Biochemist: The target is a VOC family protein from Bacillota: MFLYELMLYVDEPRRVAEFWKKNFGFLENVTEEGGLFKIELRPHQLAETKIILFERAIIAELEPELDLATPSLLFAVPKGELDALYEKVKANGEVVNPPMTTPDGMRVFNFADPEGRYFAVREME

The starting nanobody is: QVQLQESGGGLVAAGGSLRLSCAASGNLLGVNTYGWYRQAPGKERELVASITSDGITNYADSVKGRFTISRDNAKNTVYLAMASLKPEDTAVYYCAAWNPLIYGQQSKDSPPDGYWGQGTQVTVSS

Co-folded model of the target and the binder:
Amino acid sequence: MFLYELMLYVDEPRRVAEFWKKNFGFLENVTEEGGLFKIELRPHQLAETKIILFERAIIAELEPELDLATPSLLFAVPKGELDALYEKVKANGEVVNPPMTTPDGMRVFNFADPEGRYFAVREME
Amino acid sequence: QVQLQESGGGLVAAGGSLRLSCAASGNLLGVNTYGWYRQAPGKERELVASITSDGITNYADSVKGRFTISRDNAKNTVYLAMASLKPEDTAVYYCAAWNPLIYGQQSKDSPPDGYWGQGTQVTVSS
Repeated sequence: MFLYELMLYVDEPRRVAEFWKKNFGFLENVTEEGGLFKIELRPHQLAETKIILFERAIIAELEPELDLATPSLLFAVPKGELDALYEKVKANGEVVNPPMTTPDGMRVFNFADPEGRYFAVREME
Repeated sequence: QVQLQESGGGLVAAGGSLRLSCAASGNLLGVNTYGWYRQAPGKERELVASITSDGITNYADSVKGRFTISRDNAKNTVYLAMASLKPEDTAVYYCAAWNPLIYGQQSKDSPPDGYWGQGTQVTVSS
């Protein structure tokens, strides 16, 4: 299991991205879907963990219940390991739903830590 | 906030047809993909069909050739045409909307988080 994405909600994503690129040499990839965009930042080509920048004002409208002051974390596990992990978390903690397939074919489930923070775990393919 | 409302469910004889509708409203920014899921009693919710904004479709093997997903972007409405219905198609059918950019951080009800309809019952009698 590894941290796959760390999501930051920022006022000016392009300005923040330039800061990371200029000072630390991060690599950028911009993805846009349906008028919403995100900026992916990686420290180098082989990095598995990405920093994701979203525009705070837009996310506040789309996800009004999301705490934008804290980063969101998405974890990943190898293919074939998600169901066993789910059963272990279910037995020892709080799961939100069983593993489900997104319309894009991703398998994922959410859980809460003992203090009620929500996290997600996806299966890699 | 996305709200989804299903309609068109009901009781139908085996071999019959139904057409489900899903009206989407609210802030649809970034919503690209719609899906139909179903859940039979005692079973997990399963993806039945999906359609992207540019019309790319995907189907579960169990419904290929019998079900057709379509969308009307002007009305923000997604349809599931179901033909040659079988008793094993009996389930609650759910519409889902998916934003491929905003997943994971809120996926408490995967997927997409908070973007599920209330469901519509389809019952196929033998």

Structural biologist: All the structures and effects on binding here are computed rather than measured, so they may be mistaken.

Biochemist: What do T33Y, S50M and K108I do to the nanobody?

Structural biologist: Together they are predicted to diminish binding. Thr33 in CDR1 and Ser50 in CDR2 originally rest against target Pro103, and Lys108 in CDR3 against target Tyr118. Larger side chains may crowd Pro103, but the mutant cannot be placed reliably.

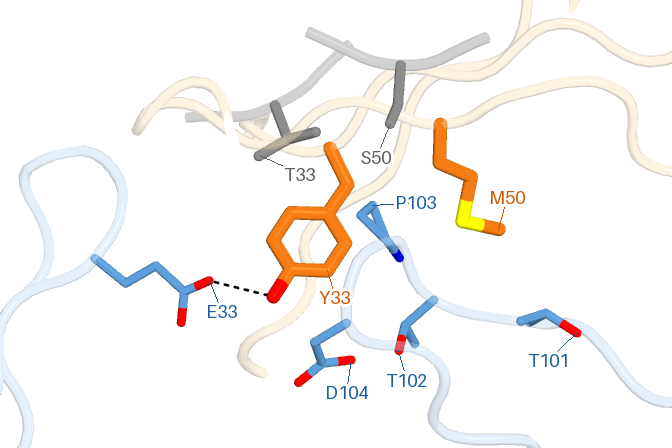
T33Y and S50M near target Pro103, with old side chains gray, new ones orange and target residues blue. These views use one predicted model apiece and draw its polar contacts as dashes; a bond that most other predictions lack is treated as absent in the text.

Biochemist: How about W98L, N99Y and Q105Y in CDR3?

Structural biologist: They are expected to reduce affinity. Trp98 lies against target Thr102, Pro103 and Asp104, Asn99 grazes target Leu36 and Leu62, and Gln105 meets target Met7. Where their replacements sit is uncertain, so the cause is unclear.

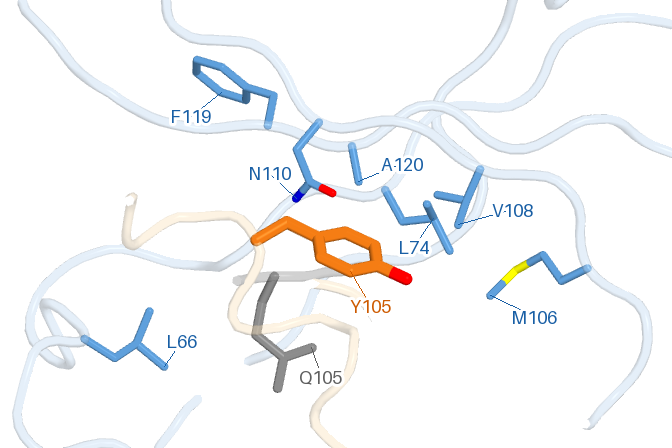
Q105Y with target Leu74, Met106 and Asn110.

Biochemist: And S110N alone?

Structural biologist: It is predicted to be tolerated, with no gain, so the parent sequence stays. Ser110 in CDR3 has no lasting target contact, which may explain why another polar residue makes little difference, though the mutant's pose is uncertain.

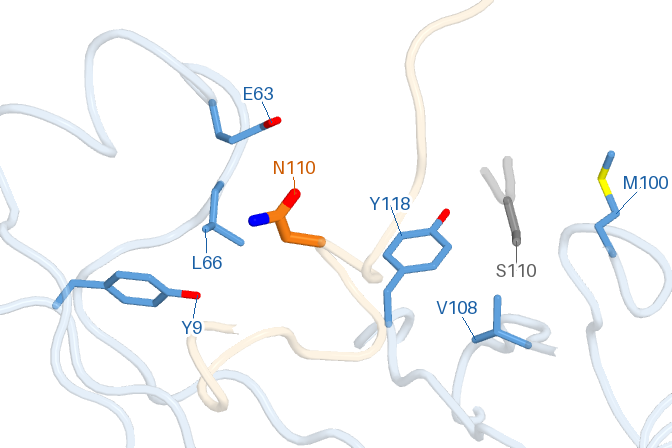
S110N overlaid on the parent pose, with target Glu63, Leu66 and Tyr118.

Biochemist: What happens with T33K, N99I and Q106Y?

Structural biologist: This mutant is predicted to bind more weakly. A long, charged lysine replaces the compact threonine beside target Pro103. Binder Asn99 and Gln106 make only glancing contacts, the latter with target Leu66 and Asn110. No dependable pose emerges to explain the loss.

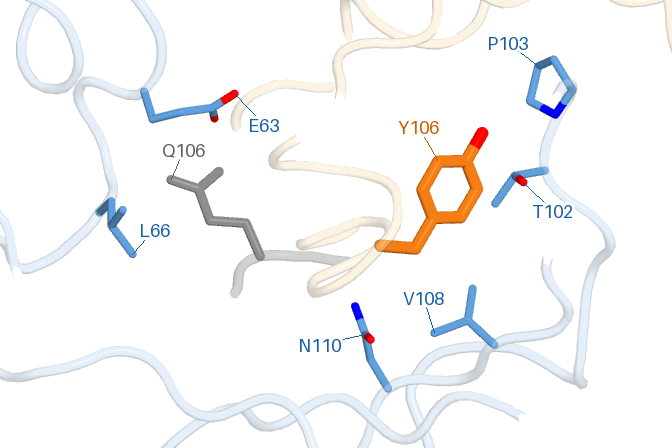
Q106Y overlaid on the parent pose, with target Leu66 and Asn110.

Biochemist: What about S50V, P100Y and S107Y?

Structural biologist: The combination is predicted to be damaging. Ser50 touches target Pro103, and in CDR3 Pro100 touches target Glu33, while Ser107 has no stable partner. Two added aromatic rings might be hard to accommodate, but their placement is unresolved.

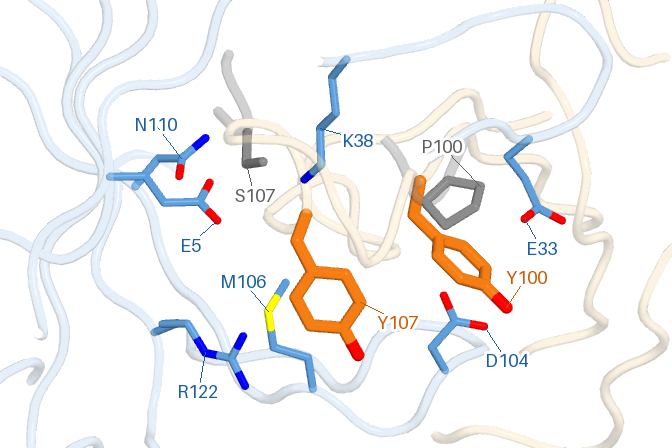
S107Y and P100Y overlaid on the parent pose, with target Glu33, Lys38 and Met106.

Biochemist: And G30R, Q105E and S110K?

Structural biologist: These are predicted to diminish binding. Gly30 in CDR1 shares a backbone hydrogen bond with target Gly34, a close approach that arginine might disturb. Glutamate adds charge where Gln105 meets the target's nonpolar Met7, and Ser110 has no steady contact to lose. Without a reliable pose, this is conjecture.

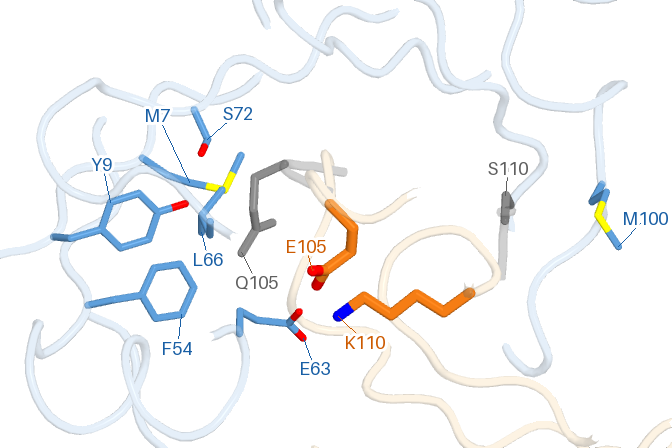
Q105E and S110K overlaid on the parent pose, with target Met7, Tyr9 and Glu63.

Biochemist: How do D54G, Y103S and K108P fare?

Structural biologist: They are expected to reduce affinity, so the starting nanobody remains the parent sequence. Asp54 in CDR2 has no regular partner, but Tyr103 in CDR3 leans on target Leu74 and Met106, and Lys108 on target Tyr118. Removing the binder's ring plausibly costs hydrophobic contact, although the new arrangement is uncertain.

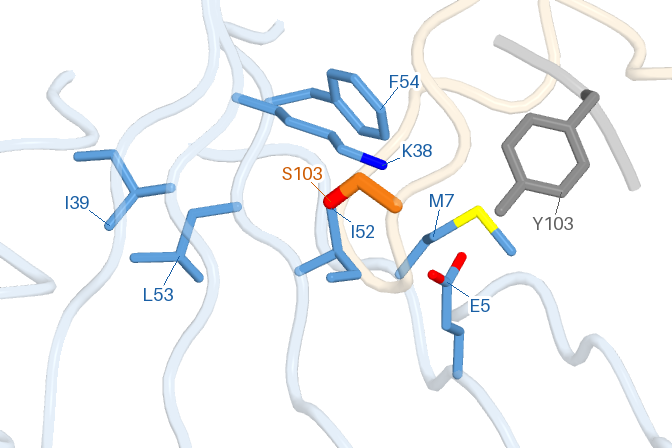
Y103S overlaid on the parent pose, with target Met7, Lys38 and Phe54.

Biochemist: What does W98E do by itself?

Structural biologist: It is predicted to boost binding and enters the parent sequence. Local chemistry doesn't explain this: tryptophan's contacts with target Thr102, Pro103 and Asp104 give way to a negative charge near the target's acidic Glu33 and Asp104.

The benefit may come from an accompanying shift in pose. Binder Thr33, Pro100 and Leu101 gain contacts with target Asp104, Leu36 and Ile59, respectively. Others are lost, including binder Asn32's hydrogen bond to target Glu33.

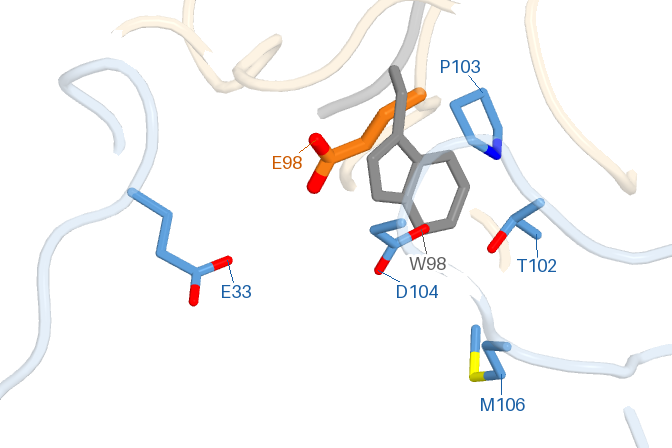
W98E with target Glu33, Thr102, Pro103 and Asp104.

Biochemist: And next door, A97I?

Structural biologist: That is predicted to be severely damaging. Ala97, at the base of CDR3, only brushes target Pro103. The mutant has no trustworthy pose, but a bulky, branched side chain may not fit there.

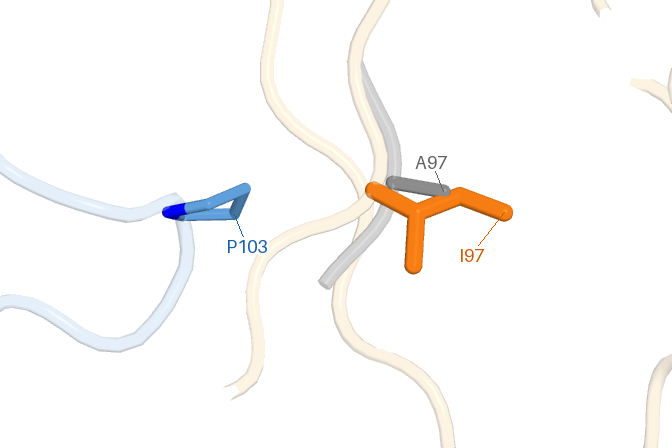
A97I overlaid on the parent pose, with target Pro103.

Biochemist: What about L29G, P100T and L101F?

Structural biologist: The mutant is predicted to bind far more weakly. Leu29 in CDR1 and Pro100 both contact target Leu36, while Leu101 in CDR3 reaches target Phe54, Ile59 and Leu62. Losing a leucine and a rigid proline could loosen this hydrophobic cluster, but the new pose is unclear and no mutation can be singled out.

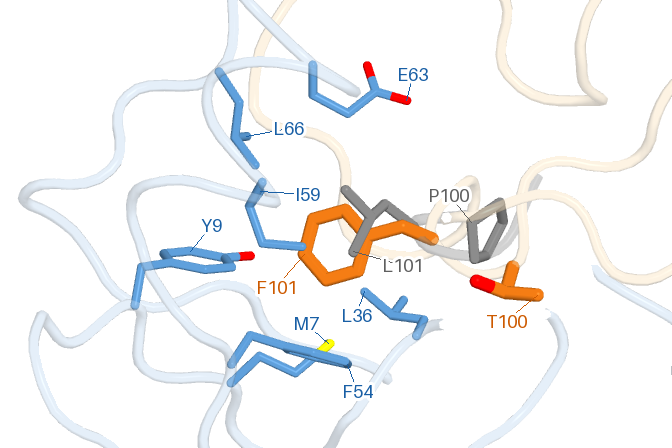
L101F and P100T with target Leu36, Phe54 and Ile59.

Biochemist: How about N27R, T33I and S110L?

Structural biologist: They are predicted to diminish binding. Asn27 in CDR1 sits against target Leu62, Thr33 against target Pro103 and Asp104, and Ser110 skims target Glu63. Two hydroxyls near acidic residues give way to hydrocarbon, possibly a poorer match, though the new contacts are unknown.

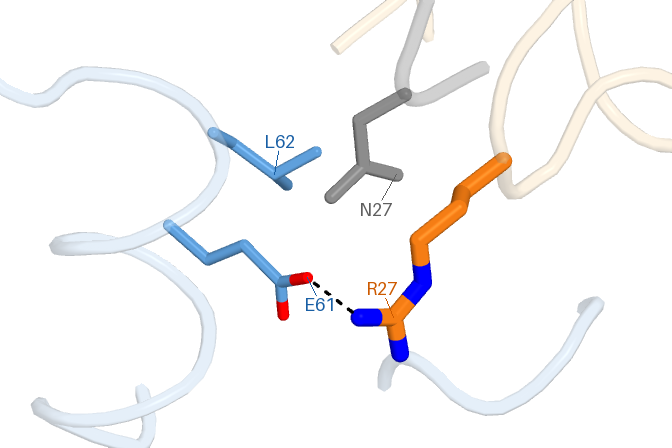
N27R with target Glu61 and Leu62.

Biochemist: What does S107M change?

Structural biologist: Predicted affinity is about the same, and the mutation isn't kept. Serine's contact with target Glu65 is exchanged for methionine's with target Glu63 and Leu66, apparently an even trade.

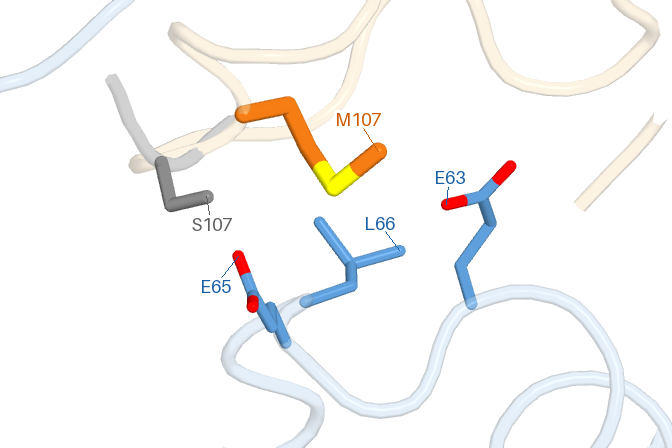
S107M with target Glu63, Glu65 and Leu66.

Biochemist: And S50A, G104I and Y115M?

Structural biologist: This set is expected to reduce affinity. In CDR3, methionine cannot reproduce Tyr115's hydrogen bond to target Glu63, and isoleucine may be too large where Gly104 approaches target Ser72 and Ala120. Ser50 now only grazes target Pro103. The mutant's placement is too uncertain to say more.

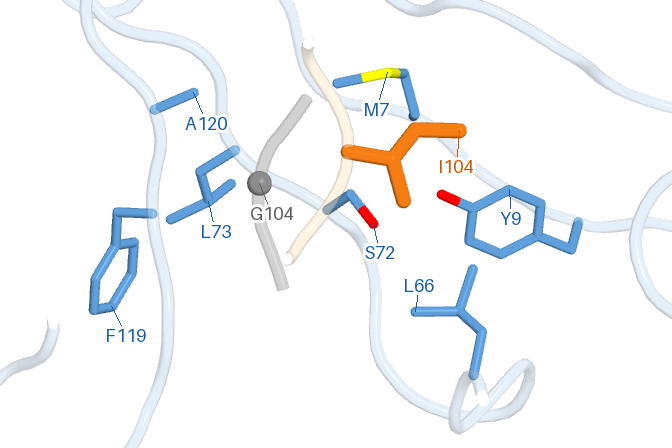
G104I with target Ser72, Leu73, Phe119 and Ala120.

Biochemist: What comes of N32S, K108P and D113G?

Structural biologist: They are predicted to be advantageous, and all three join the parent sequence. Where Lys108 only skims target Tyr118, proline nestles among the target's Val95, Val96, Phe111 and Tyr118, a patch suited to its nonpolar ring. Ser32 in CDR1 stays marginal, and Gly113 in CDR3 gives up aspartate's contacts with target Asn97 and Met100.

Elsewhere, binder Thr33 gains a hydrogen bond to target Asp104, and binder Glu98 and Asp109 escape the like charges of target Glu33 and Glu65. Proline can't take sole credit, especially as K108P also appears in a rejected mutant.

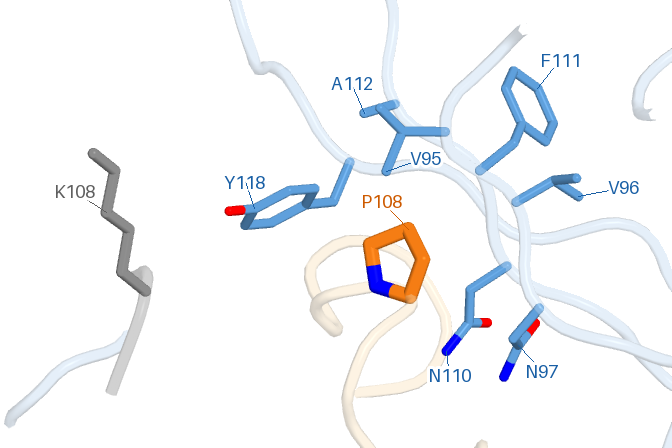
K108P, with the old binder overlaid on the new pose, beside target Val95, Val96, Phe111 and Tyr118.

Biochemist: How do T33V, L101E and P108S compare?

Structural biologist: They are expected to reduce affinity sharply. The pose shifts, Val33 lacks the hydroxyl for bonding to target Asp104, and Ser108 leaves proline's hydrophobic patch. Position 101 abandons target Leu36, Phe54 and Ile59; its glutamate forms a salt bridge with target Lys38 but also nears target Glu33. The bridge seems insufficient compensation.

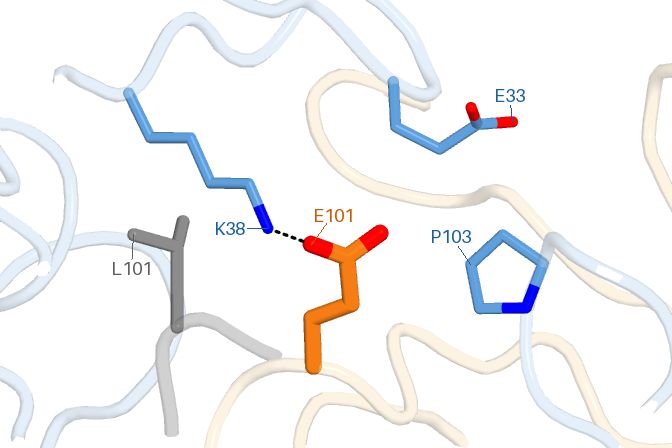
L101E, with the old binder overlaid on the new pose, beside target Glu33, Lys38 and Pro103.

Biochemist: What about P100S, L101F and G114V?

Structural biologist: This mutant is predicted to bind more tightly and becomes the parent sequence. Ser100 hydrogen-bonds to target Glu33, which proline hardly reaches. Phe101 retains leucine's contacts with target Leu36 and Phe54 and spreads across target Thr31, Glu32, Glu33, Phe37 and Lys38. Val114 in CDR3 meets target Thr102 and Pro103, where glycine has no steady contact.

The pose shifts too: binder Ser110 gains a backbone hydrogen bond to target Asn110, while binder Gln1 and Gly30 lose theirs. Since L101F also occurs in a rejected mutant, any benefit from it may depend on context.

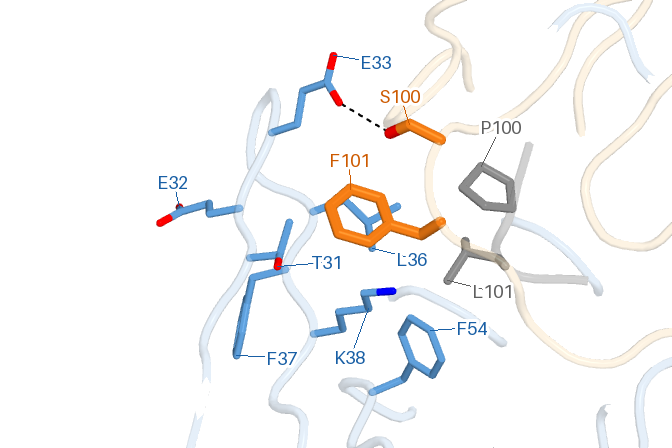
L101F and P100S, with the old binder overlaid on the new pose, beside target Glu33, Leu36, Lys38 and Phe54.

Biochemist: And A96M, S100N and Q106I?

Structural biologist: These CDR3 mutations are predicted to diminish binding greatly. Met96 presses on target Pro103, which alanine only brushes. Asn100 bonds to target Asp104 instead of Glu33, and Ile106 touches target Glu65 as well as Leu66. Meanwhile, binder Thr33 loses its hold on Asp104, and framework Tyr37 its contact with Pro103. The new side chains may displace better partners of that target loop.

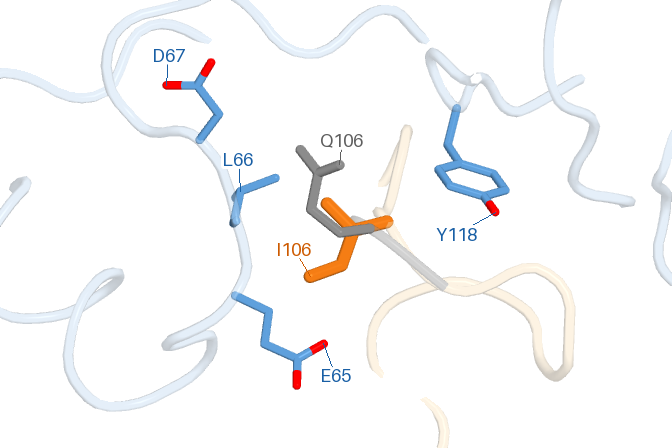
Q106I with target Glu65 and Leu66.

Biochemist: Which sequence comes out best overall?

Structural biologist: The one carrying N32S, W98E, P100S, L101F, K108P, D113G and G114V: QVQLQESGGGLVAAGGSLRLSCAASGNLLGVSTYGWYRQAPGKERELVASITSDGITNYADSVKGRFTISRDNAKNTVYLAMASLKPEDTAVYYCAAENSFIYGQQSPDSPPGVYWGQGTQVTVSS

It is predicted to bind far more tightly than the starting nanobody, with moderate confidence in the modelled interface.

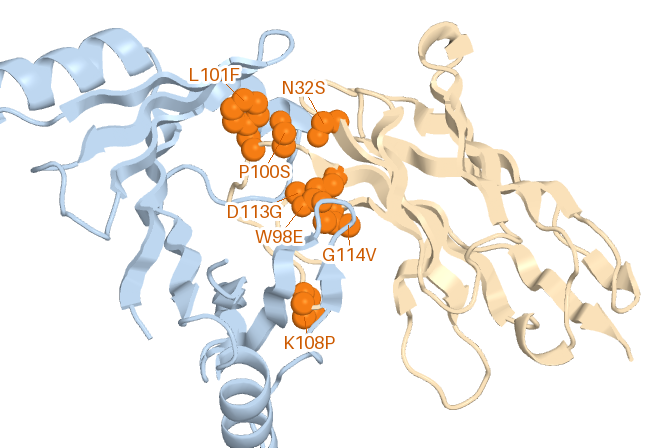
The final complex, with the target pale blue, the binder pale orange and side chains that differ from the start as orange spheres.

Biochemist: So what does this target want from a binder?

Structural biologist: The predictions favor a close fit around the target loop from Met100 to Asp104. Binder Thr33, Tyr37 and Glu98 supply hydrogen bonds there, while Pro111, Val114 and Trp116 supply nonpolar surface. They also favor a small hydrogen-bond donor at binder position 100 for target Glu33, a large hydrophobic residue at 101 for target Leu36 and Phe54, proline at 108 beside target Tyr118, and tyrosine at 115 for target Glu63.

They disfavor isoleucine at binder position 97, and combinations that replace Thr33, strip Leu29, enlarge Gly104 or put a negative charge at 101. Of these preferences, only those for Glu98 and against Ile97 rest on single mutations; the rest are inferred from grouped mutations and modelled contacts.